Interviewer: The target is a DUF2520 domain-containing protein from Bacteroidota.

Target sequence: MKIVIVGAGRIAWHLGKRLKSKGLPVSQVISRTAEHAEALAEVLQAQWSDSPAEILPDADWVILAVKDDAIAEVAESFAPYAQEALVTHTSGGTAGAILARHFSRYGVFYPLQSFSLEHTPVWSKIPFCVDAAKQEDLFELKKIAKIIGNLVYQVDDEQRALLHVAAVFANNFANRCFAIAEKILDEKDLPFELLHPLMEETLAKALQDSPERMQTGPAMRGDLDTVKRHLALLQNNPDWQDIYRIMSENINPSLK

Starting minibinder: MRRWRRRGRSPGADLLDFLKWARANGWWDDPSSPEARALYTELLDAYLDAAEADDWGSSSRRRR

Predicted structure:
Amino acid sequence: MKIVIVGAGRIAWHLGKRLKSKGLPVSQVISRTAEHAEALAEVLQAQWSDSPAEILPDADWVILAVKDDAIAEVAESFAPYAQEALVTHTSGGTAGAILARHFSRYGVFYPLQSFSLEHTPVWSKIPFCVDAAKQEDLFELKKIAKIIGNLVYQVDDEQRALLHVAAVFANNFANRCFAIAEKILDEKDLPFELLHPLMEETLAKALQDSPERMQTGPAMRGDLDTVKRHLALLQNNPDWQDIYRIMSENINPSLK
Amino acid sequence: MRRWRRRGRSPGADLLDFLKWARANGWWDDPSSPEARALYTELLDAYLDAAEADDWGSSSRRRR
Repeated sequence: MKIVIVGAGRIAWHLGKRLKSKGLPVSQVISRTAEHAEALAEVLQAQWSDSPAEILPDADWVILAVKDDAIAEVAESFAPYAQEALVTHTSGGTAGAILARHFSRYGVFYPLQSFSLEHTPVWSKIPFCVDAAKQEDLFELKKIAKIIGNLVYQVDDEQRALLHVAAVFANNFANRCFAIAEKILDEKDLPFELLHPLMEETLAKALQDSPERMQTGPAMRGDLDTVKRHLALLQNNPDWQDIYRIMSENINPSLK
Repeated sequence: MRRWRRRGRSPGADLLDFLKWARANGWWDDPSSPEARALYTELLDAYLDAAEADDWGSSSRRRR
């Protein structure tokens, strides 16, 4: 199998190294910036180029590991040269169908992970969300995902878009709640560490059972007096009051 | 002993120079130097930040 990676950012870097380490070496790296393509290719012991026209003509799998807003442009630029390959992107937020305009064999190979500053992902815990236009290609993507990871799911375009929204709540918005809690304690010179055991317990219960069944607190109980006292304590932070009120009403609609 | 020096041309060029030096000196497969690992991590982080900015995801239409 000849694997070509297009892009040289965090996803390209981590995915390329993982593929190589699991016996699926990358044959070529292509990036708009030649020194970036060459740097990743040095680590992968791959060929490199800065031109779509120089893609290996016998490439089997082309991975568009580029930013979401570049996928359509990059796909168009490779279309004359990659018609025989399976072409996938790695985006959770972009439909795989955007590739259908250019390729008969296309799909999505999406690791549900933030590849920020961490250099050693826990690959066995990363959900690989895959899809492909053709069943043979889907089976191949599932097999590869199982080789390099462990958790493999077929997720179509509509499902993946909703999964992305769910991930924003489960990760980004959860973190924002932690940040607000830290700032509340800072106002009274209390260390954020006081909340660490509670945060661990909350996550542990959510992972063991339904978050809906695990819901607690004054809103859940209909404790209007406590809700009113908390809103008053937040009087100097009207944005936080709004968040508190909306969340309380979502937990218990009878509080409206 | 480590004899590589950063030239400061660009994060990509600096990382590439380091990687070629490391491979030529057998350093890539040798965990013997925490300072070298820290240097690699620093160069890689700078590179990845630059690669994210300069990849096909840029809204810029310029040729640089």

All structures and outcomes here are computed predictions, with nothing measured experimentally.

The first mutant combines Thr41→Asp and Glu52→Asp in the binder's second helix. What happens?

Designer: Thr41 grazes target His119, while Glu52 lies against target Arg10 and hydrogen-bonds to its backbone and to target Lys67. The calculation favors the pair, which becomes the reference, the design that further swaps build on. Asp41 has no steady contact, but Asp52 keeps the Arg10 contacts and adds a salt bridge. The shorter acid may meet that positive charge better, though neither swap is isolated.

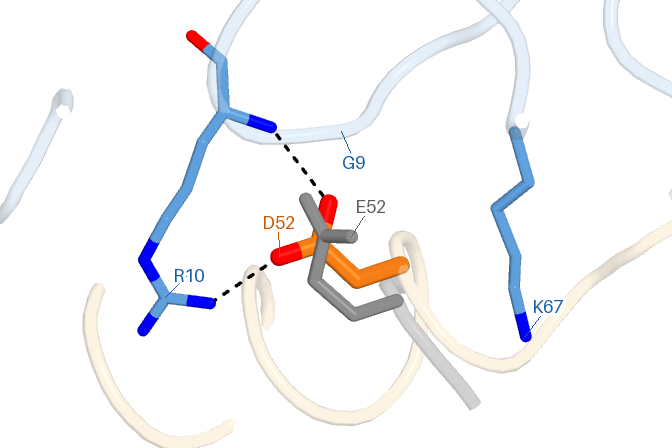
Glu52→Asp near target Gly9, Arg10 and Lys67, with the old side chain gray, the new one orange and target residues blue. Throughout, dashed lines are the polar contacts of just the one model drawn; the discussion ignores those that don't recur across predictions.

Interviewer: What about Arg63→Tyr, in the binder's tail?

Designer: Arg63 has no lasting contact with the target. The calculation is indifferent, so the reference stays. Tyrosine finds no partner either, which probably explains the tie.

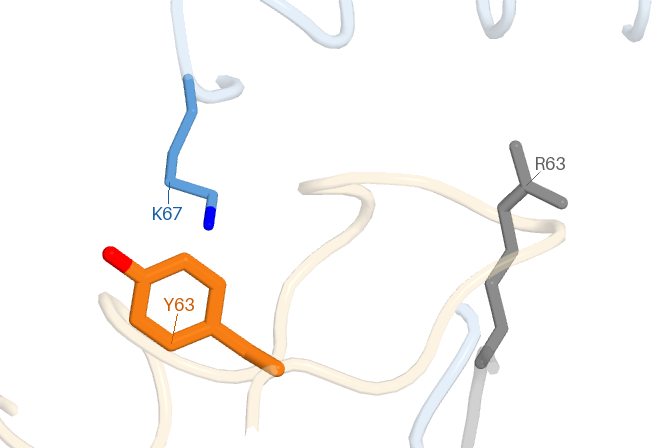
Arg63→Tyr with target Lys67, the old binder overlaid on the new pose.

Interviewer: And Gly12→Ser with Asp45→Asn?

Designer: Gly12, in the first helix, brushes target Glu35, His36 and Ala39; Asp45, in the second, just reaches target Arg10. This mutant is disfavored and dropped. Ser12 rests on Glu35 and Asn45 stays marginal, while binder Asp54 loses a hydrogen bond to His36. Removing a negative charge near Arg10 may hurt, but either swap could be responsible.

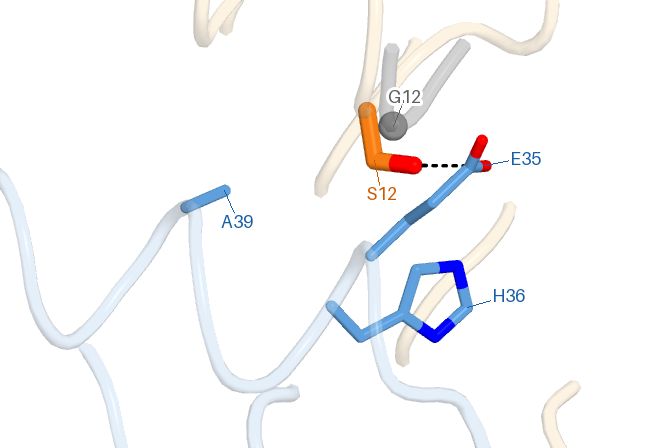
Gly12→Ser beside target Glu35, His36 and Ala39.

Interviewer: How do Leu16→Val and Gly57→Asp fare?

Designer: Leu16, in the first helix, covers target Glu38, Ala39 and Glu42, and the loop residue Gly57 skims target Arg32 and Glu73. The calculation disfavors the combination. Valine no longer reaches Glu42, and binder Leu15 and Tyr47 lose target Trp13. Asp57 remains peripheral. Thinner packing is a plausible cause, though the aspartate may contribute.

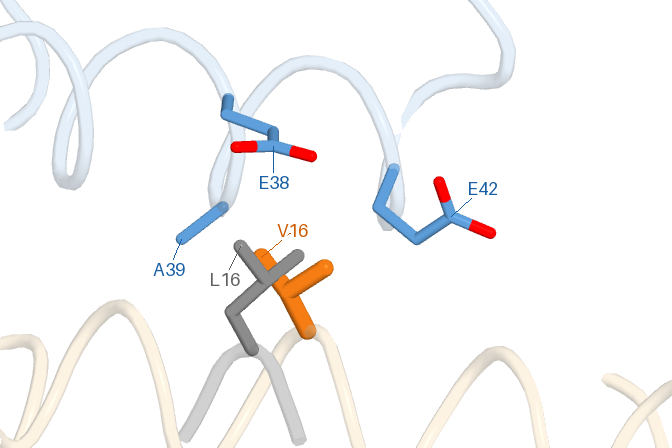
Leu16→Val with target Glu38, Ala39 and Glu42.

Interviewer: What comes of Leu19→Ile plus Tyr40→Ile?

Designer: Leu19, in the first helix, sits against target Glu42 and Val43; Tyr40, in the second, lightly meets target Trp13 and Lys17. The pair is strongly disfavored. Ile19 keeps both partners, whereas Ile40 has no steady one. Isoleucine branches near the backbone and suits helices less well than leucine, so strain is possible at either site.

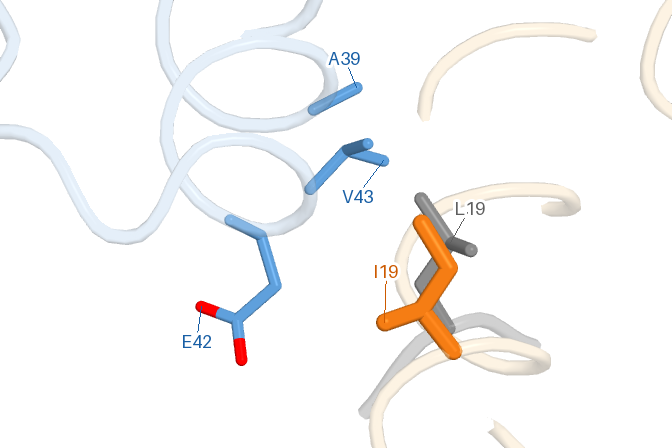
Leu19→Ile near target Ala39, Glu42 and Val43.

Interviewer: And Leu44→Phe alone?

Designer: Leu44, in the second helix, leans on target Trp13. The calculation disfavors this swap by a wide margin. Phenylalanine still meets Trp13, so the contacts don't explain it. Perhaps a broad, rigid ring fits the space poorly.

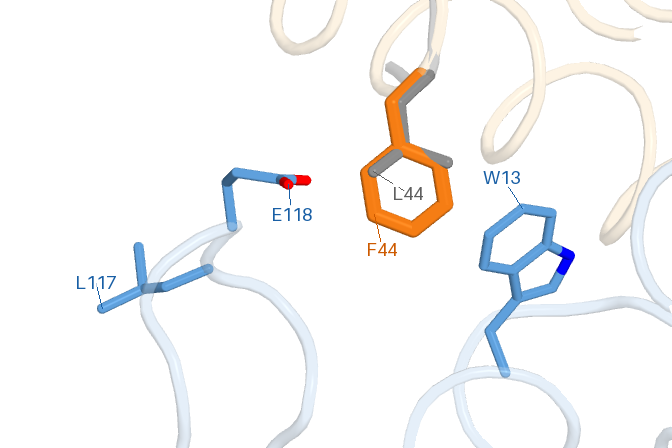
Leu44→Phe among target Trp13, Leu117 and Glu118.

Interviewer: What does Arg63→Gly do?

Designer: That tail arginine has no regular partner on the target. The mutant is neither favored nor disfavored, and the reference stands. Glycine is equally unengaged, suggesting this side chain matters little.

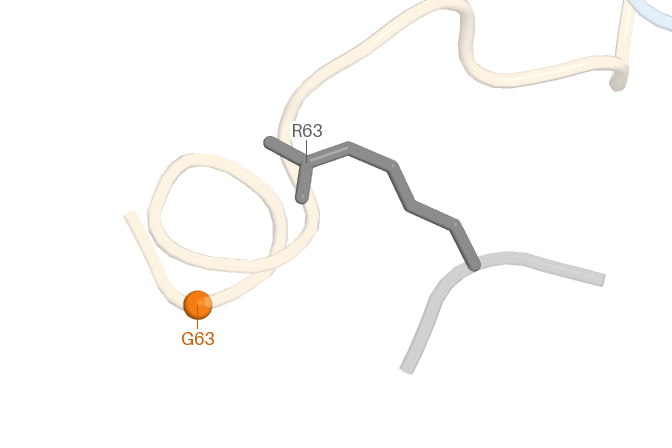
Arg63→Gly, with the old binder overlaid on the new pose.

Interviewer: How about Asp52→Lys?

Designer: Asp52 holds target Arg10 through packing, a salt bridge and a hydrogen bond to its backbone. Lysine is heavily disfavored. All those contacts go, leaving two positive charges close together, and binder Asp54 loses hydrogen bonds to target Thr33 and His36. Repulsion probably unsettles this end of the helix.

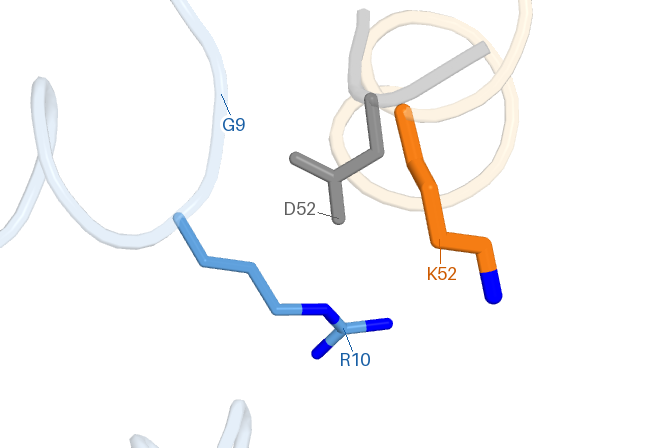
Asp52→Lys beside target Gly9 and Arg10.

Interviewer: What happens with Ala13→Glu and Leu15→Gly, both in the binder's first helix?

Designer: Ala13 grazes target Glu35, and Leu15 rests against target Trp13. The calculation strongly disfavors them together. Neither new residue holds a contact, and the binder shifts, its Ser10 losing Glu35 and its Leu16 losing target Glu38 and Ala39. Glycine may loosen the helix, and glutamate may repel Glu35; their effects can't be separated.

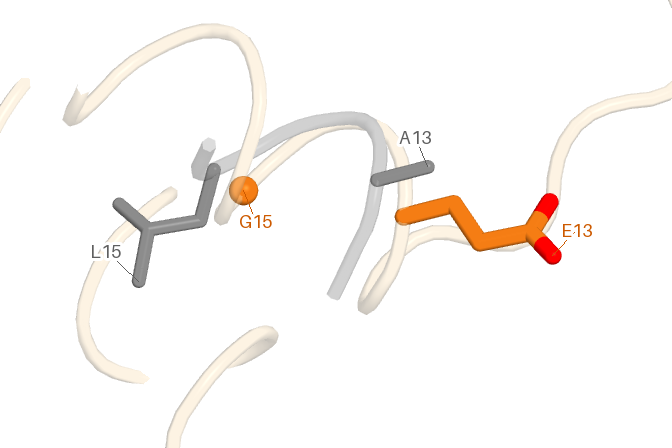
Leu15→Gly and Ala13→Glu, with the old binder overlaid on the new pose.

Interviewer: And Leu48→Gln with Arg63→Trp?

Designer: Leu48, in the second helix, lies across target Arg10 and Trp13, while Arg63 is unengaged. This mutant is sharply disfavored. Gln48 keeps Arg10 but loses Trp13, and Trp63 finds no steady partner. Since other swaps at 63 are neutral, the likelier cause is a polar amide replacing leucine against the target's aromatic ring.

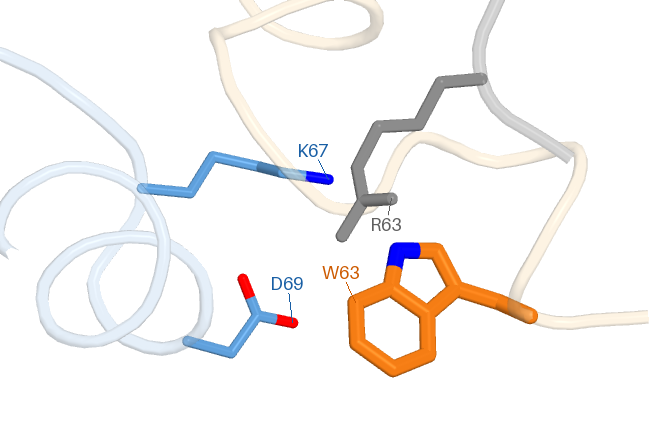
Arg63→Trp with target Lys67 and Asp69, the old binder overlaid on the new pose.

Interviewer: What about Leu44→Arg?

Designer: The leucine's partner is target Trp13. The calculation rates this mutant about level with the reference, which stays. Arginine also lies against Trp13, and binder Ala51 gains target Ala8. Arginine's flexible hydrocarbon stem may stand in for leucine in a way that phenylalanine's ring cannot.

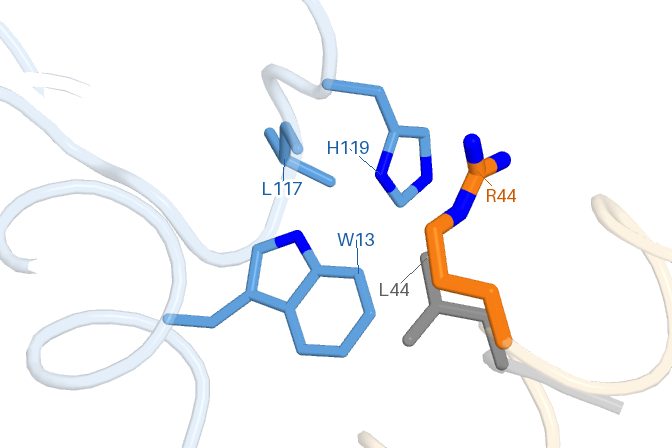
Leu44→Arg among target Trp13, Leu117 and His119.

Interviewer: How does Asp52→Trp fare?

Designer: Asp52 makes the salt bridge and hydrogen bond with target Arg10. Tryptophan is disfavored. It rests on Arg10 without either polar link, and binder Tyr47 and Ala51 lose contacts with target His36. Packing alone seems a poor substitute for the acid, though less costly than lysine's reversed charge.

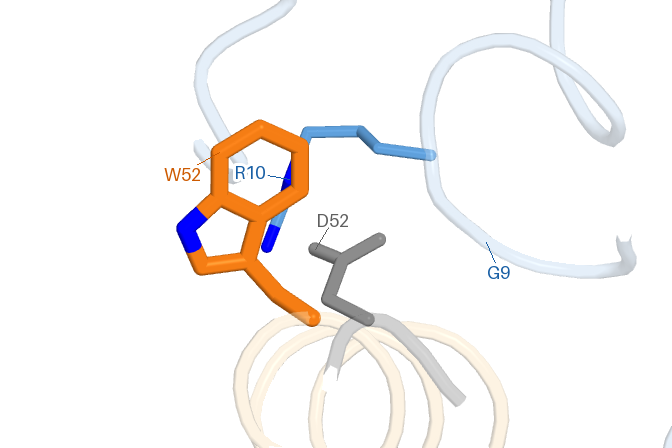
Asp52→Trp beside target Gly9 and Arg10.

Interviewer: And Gly12→Ala?

Designer: Gly12 only brushes target Glu35, His36 and Ala39. The calculation favors alanine, and this mutant becomes the reference. The added methyl settles against Glu35, although binder Leu16 loses Ala39. Alanine also supports a helix better than glycine or serine, which may be why it fares differently from the serine-containing pair.

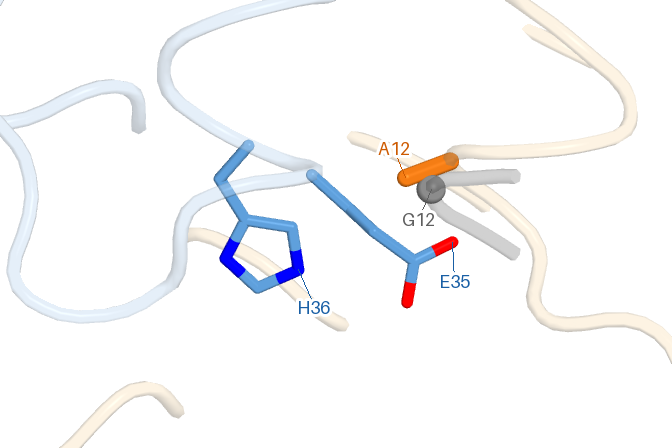
Gly12→Ala near target Glu35 and His36.

Interviewer: What does Ala50→Lys do?

Designer: Ala50, in the second helix, just reaches target His36. The swap is disfavored by the calculation. Lysine makes no firmer contact, and hydrogen bonds from binder Asp41 to target His119 and binder Asp54 to target Thr33, present in the current reference, disappear. The long, charged side chain may nudge the helix without adding anything.

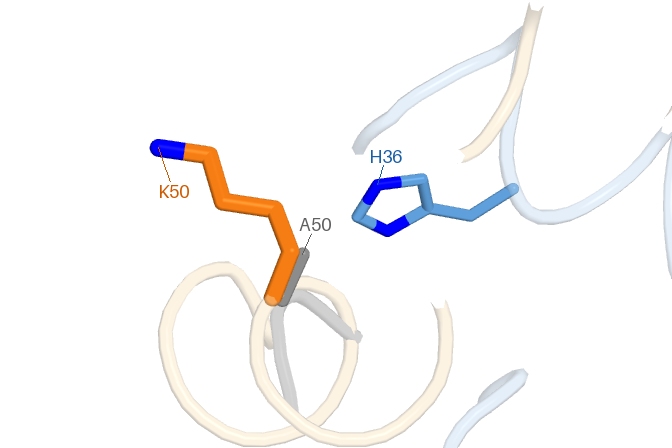
Ala50→Lys beside target His36.

Interviewer: How about Ala13→Phe with Ser60→Gln?

Designer: Ala13 skims target Glu35, and Ser60, in the tail, has no stable contact. The calculation disfavors this pair. Phenylalanine still only skims Glu35 and glutamine stays free, so the contacts offer no explanation.

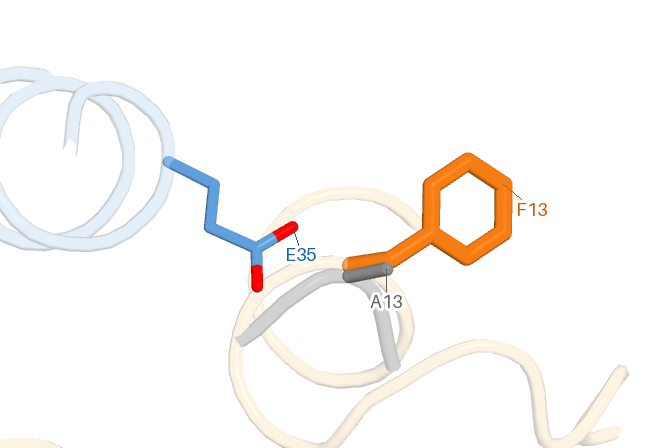
Ala13→Phe near target Glu35.

Interviewer: And Leu19→Ala?

Designer: In the current reference, Leu19 rests on target Glu42. Alanine is favored and carried forward. It meets both Glu42 and target Val43; binder Leu15 and Trp28 also gain Val43, and binder Leu16 regains target Ala39. In exchange, Leu15 leaves target Trp13, binder Lys20 loses its salt bridge to target Glu38, and binder Arg23 its hydrogen bond to Glu42's backbone. A small, helix-friendly residue may let the helix seat more snugly than leucine or isoleucine does.

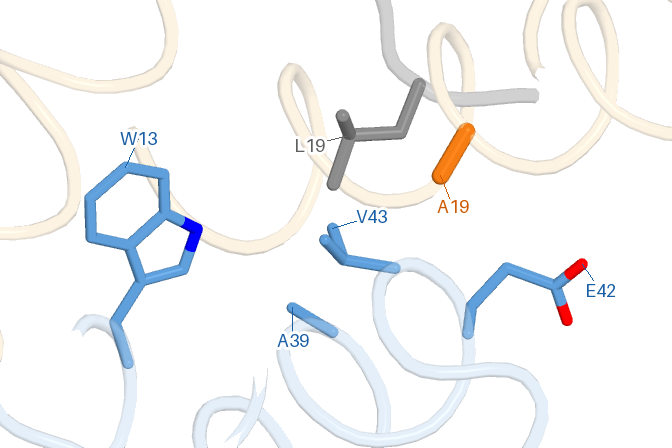
Leu19→Ala with target Trp13, Ala39, Glu42 and Val43.

Interviewer: Which design is best overall?

Designer: The one carrying Gly12→Ala, Leu19→Ala, Thr41→Asp and Glu52→Asp. The calculation strongly favors it over the start and predicts its interface with confidence.

Final sequence: MRRWRRRGRSPAADLLDFAKWARANGWWDDPSSPEARALYDELLDAYLDAADADDWGSSSRRRR

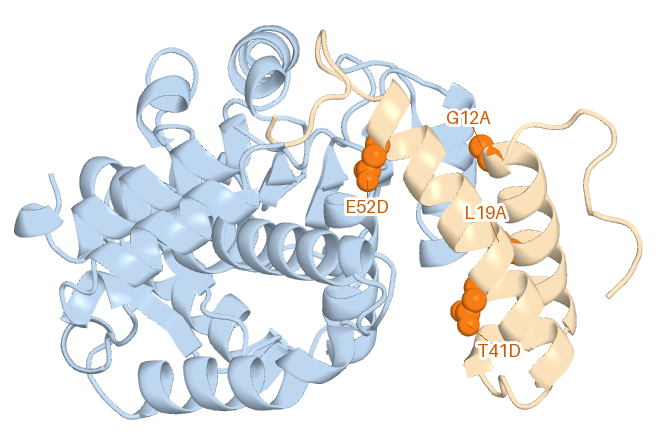
The final complex, with the target pale blue, the binder pale orange and side chains that differ from the start as orange spheres.

Interviewer: So what does this target want from a binder?

Designer: The predictions favor acid facing target Arg10, especially aspartate at binder position 52, with binder Asp49 forming another salt bridge. Against target Trp13 they favor aliphatic packing: leucine at 44, where arginine is tolerated, and probably leucine at 48. Along the target helix from Glu35 to Val43, they favor alanines at binder positions 12 and 19, flanking Leu15 and Leu16.

Binder Tyr47 hydrogen-bonds to the backbone of target Ala8 and His36, binder Arg23 pairs with target Glu42, and binder Trp56 nestles among target Val6, Ile30, Val66, Val74 and Phe78. These look worth keeping, though no swap tests them. Binder position 63 appears tolerant.

The predictions argue against lysine or tryptophan at 52, phenylalanine at 44 and lysine at 50. Less certainly, because the evidence comes from paired swaps, they also argue against glycine at 15, glutamine at 48, and side chains branched near the backbone at 16 or 19.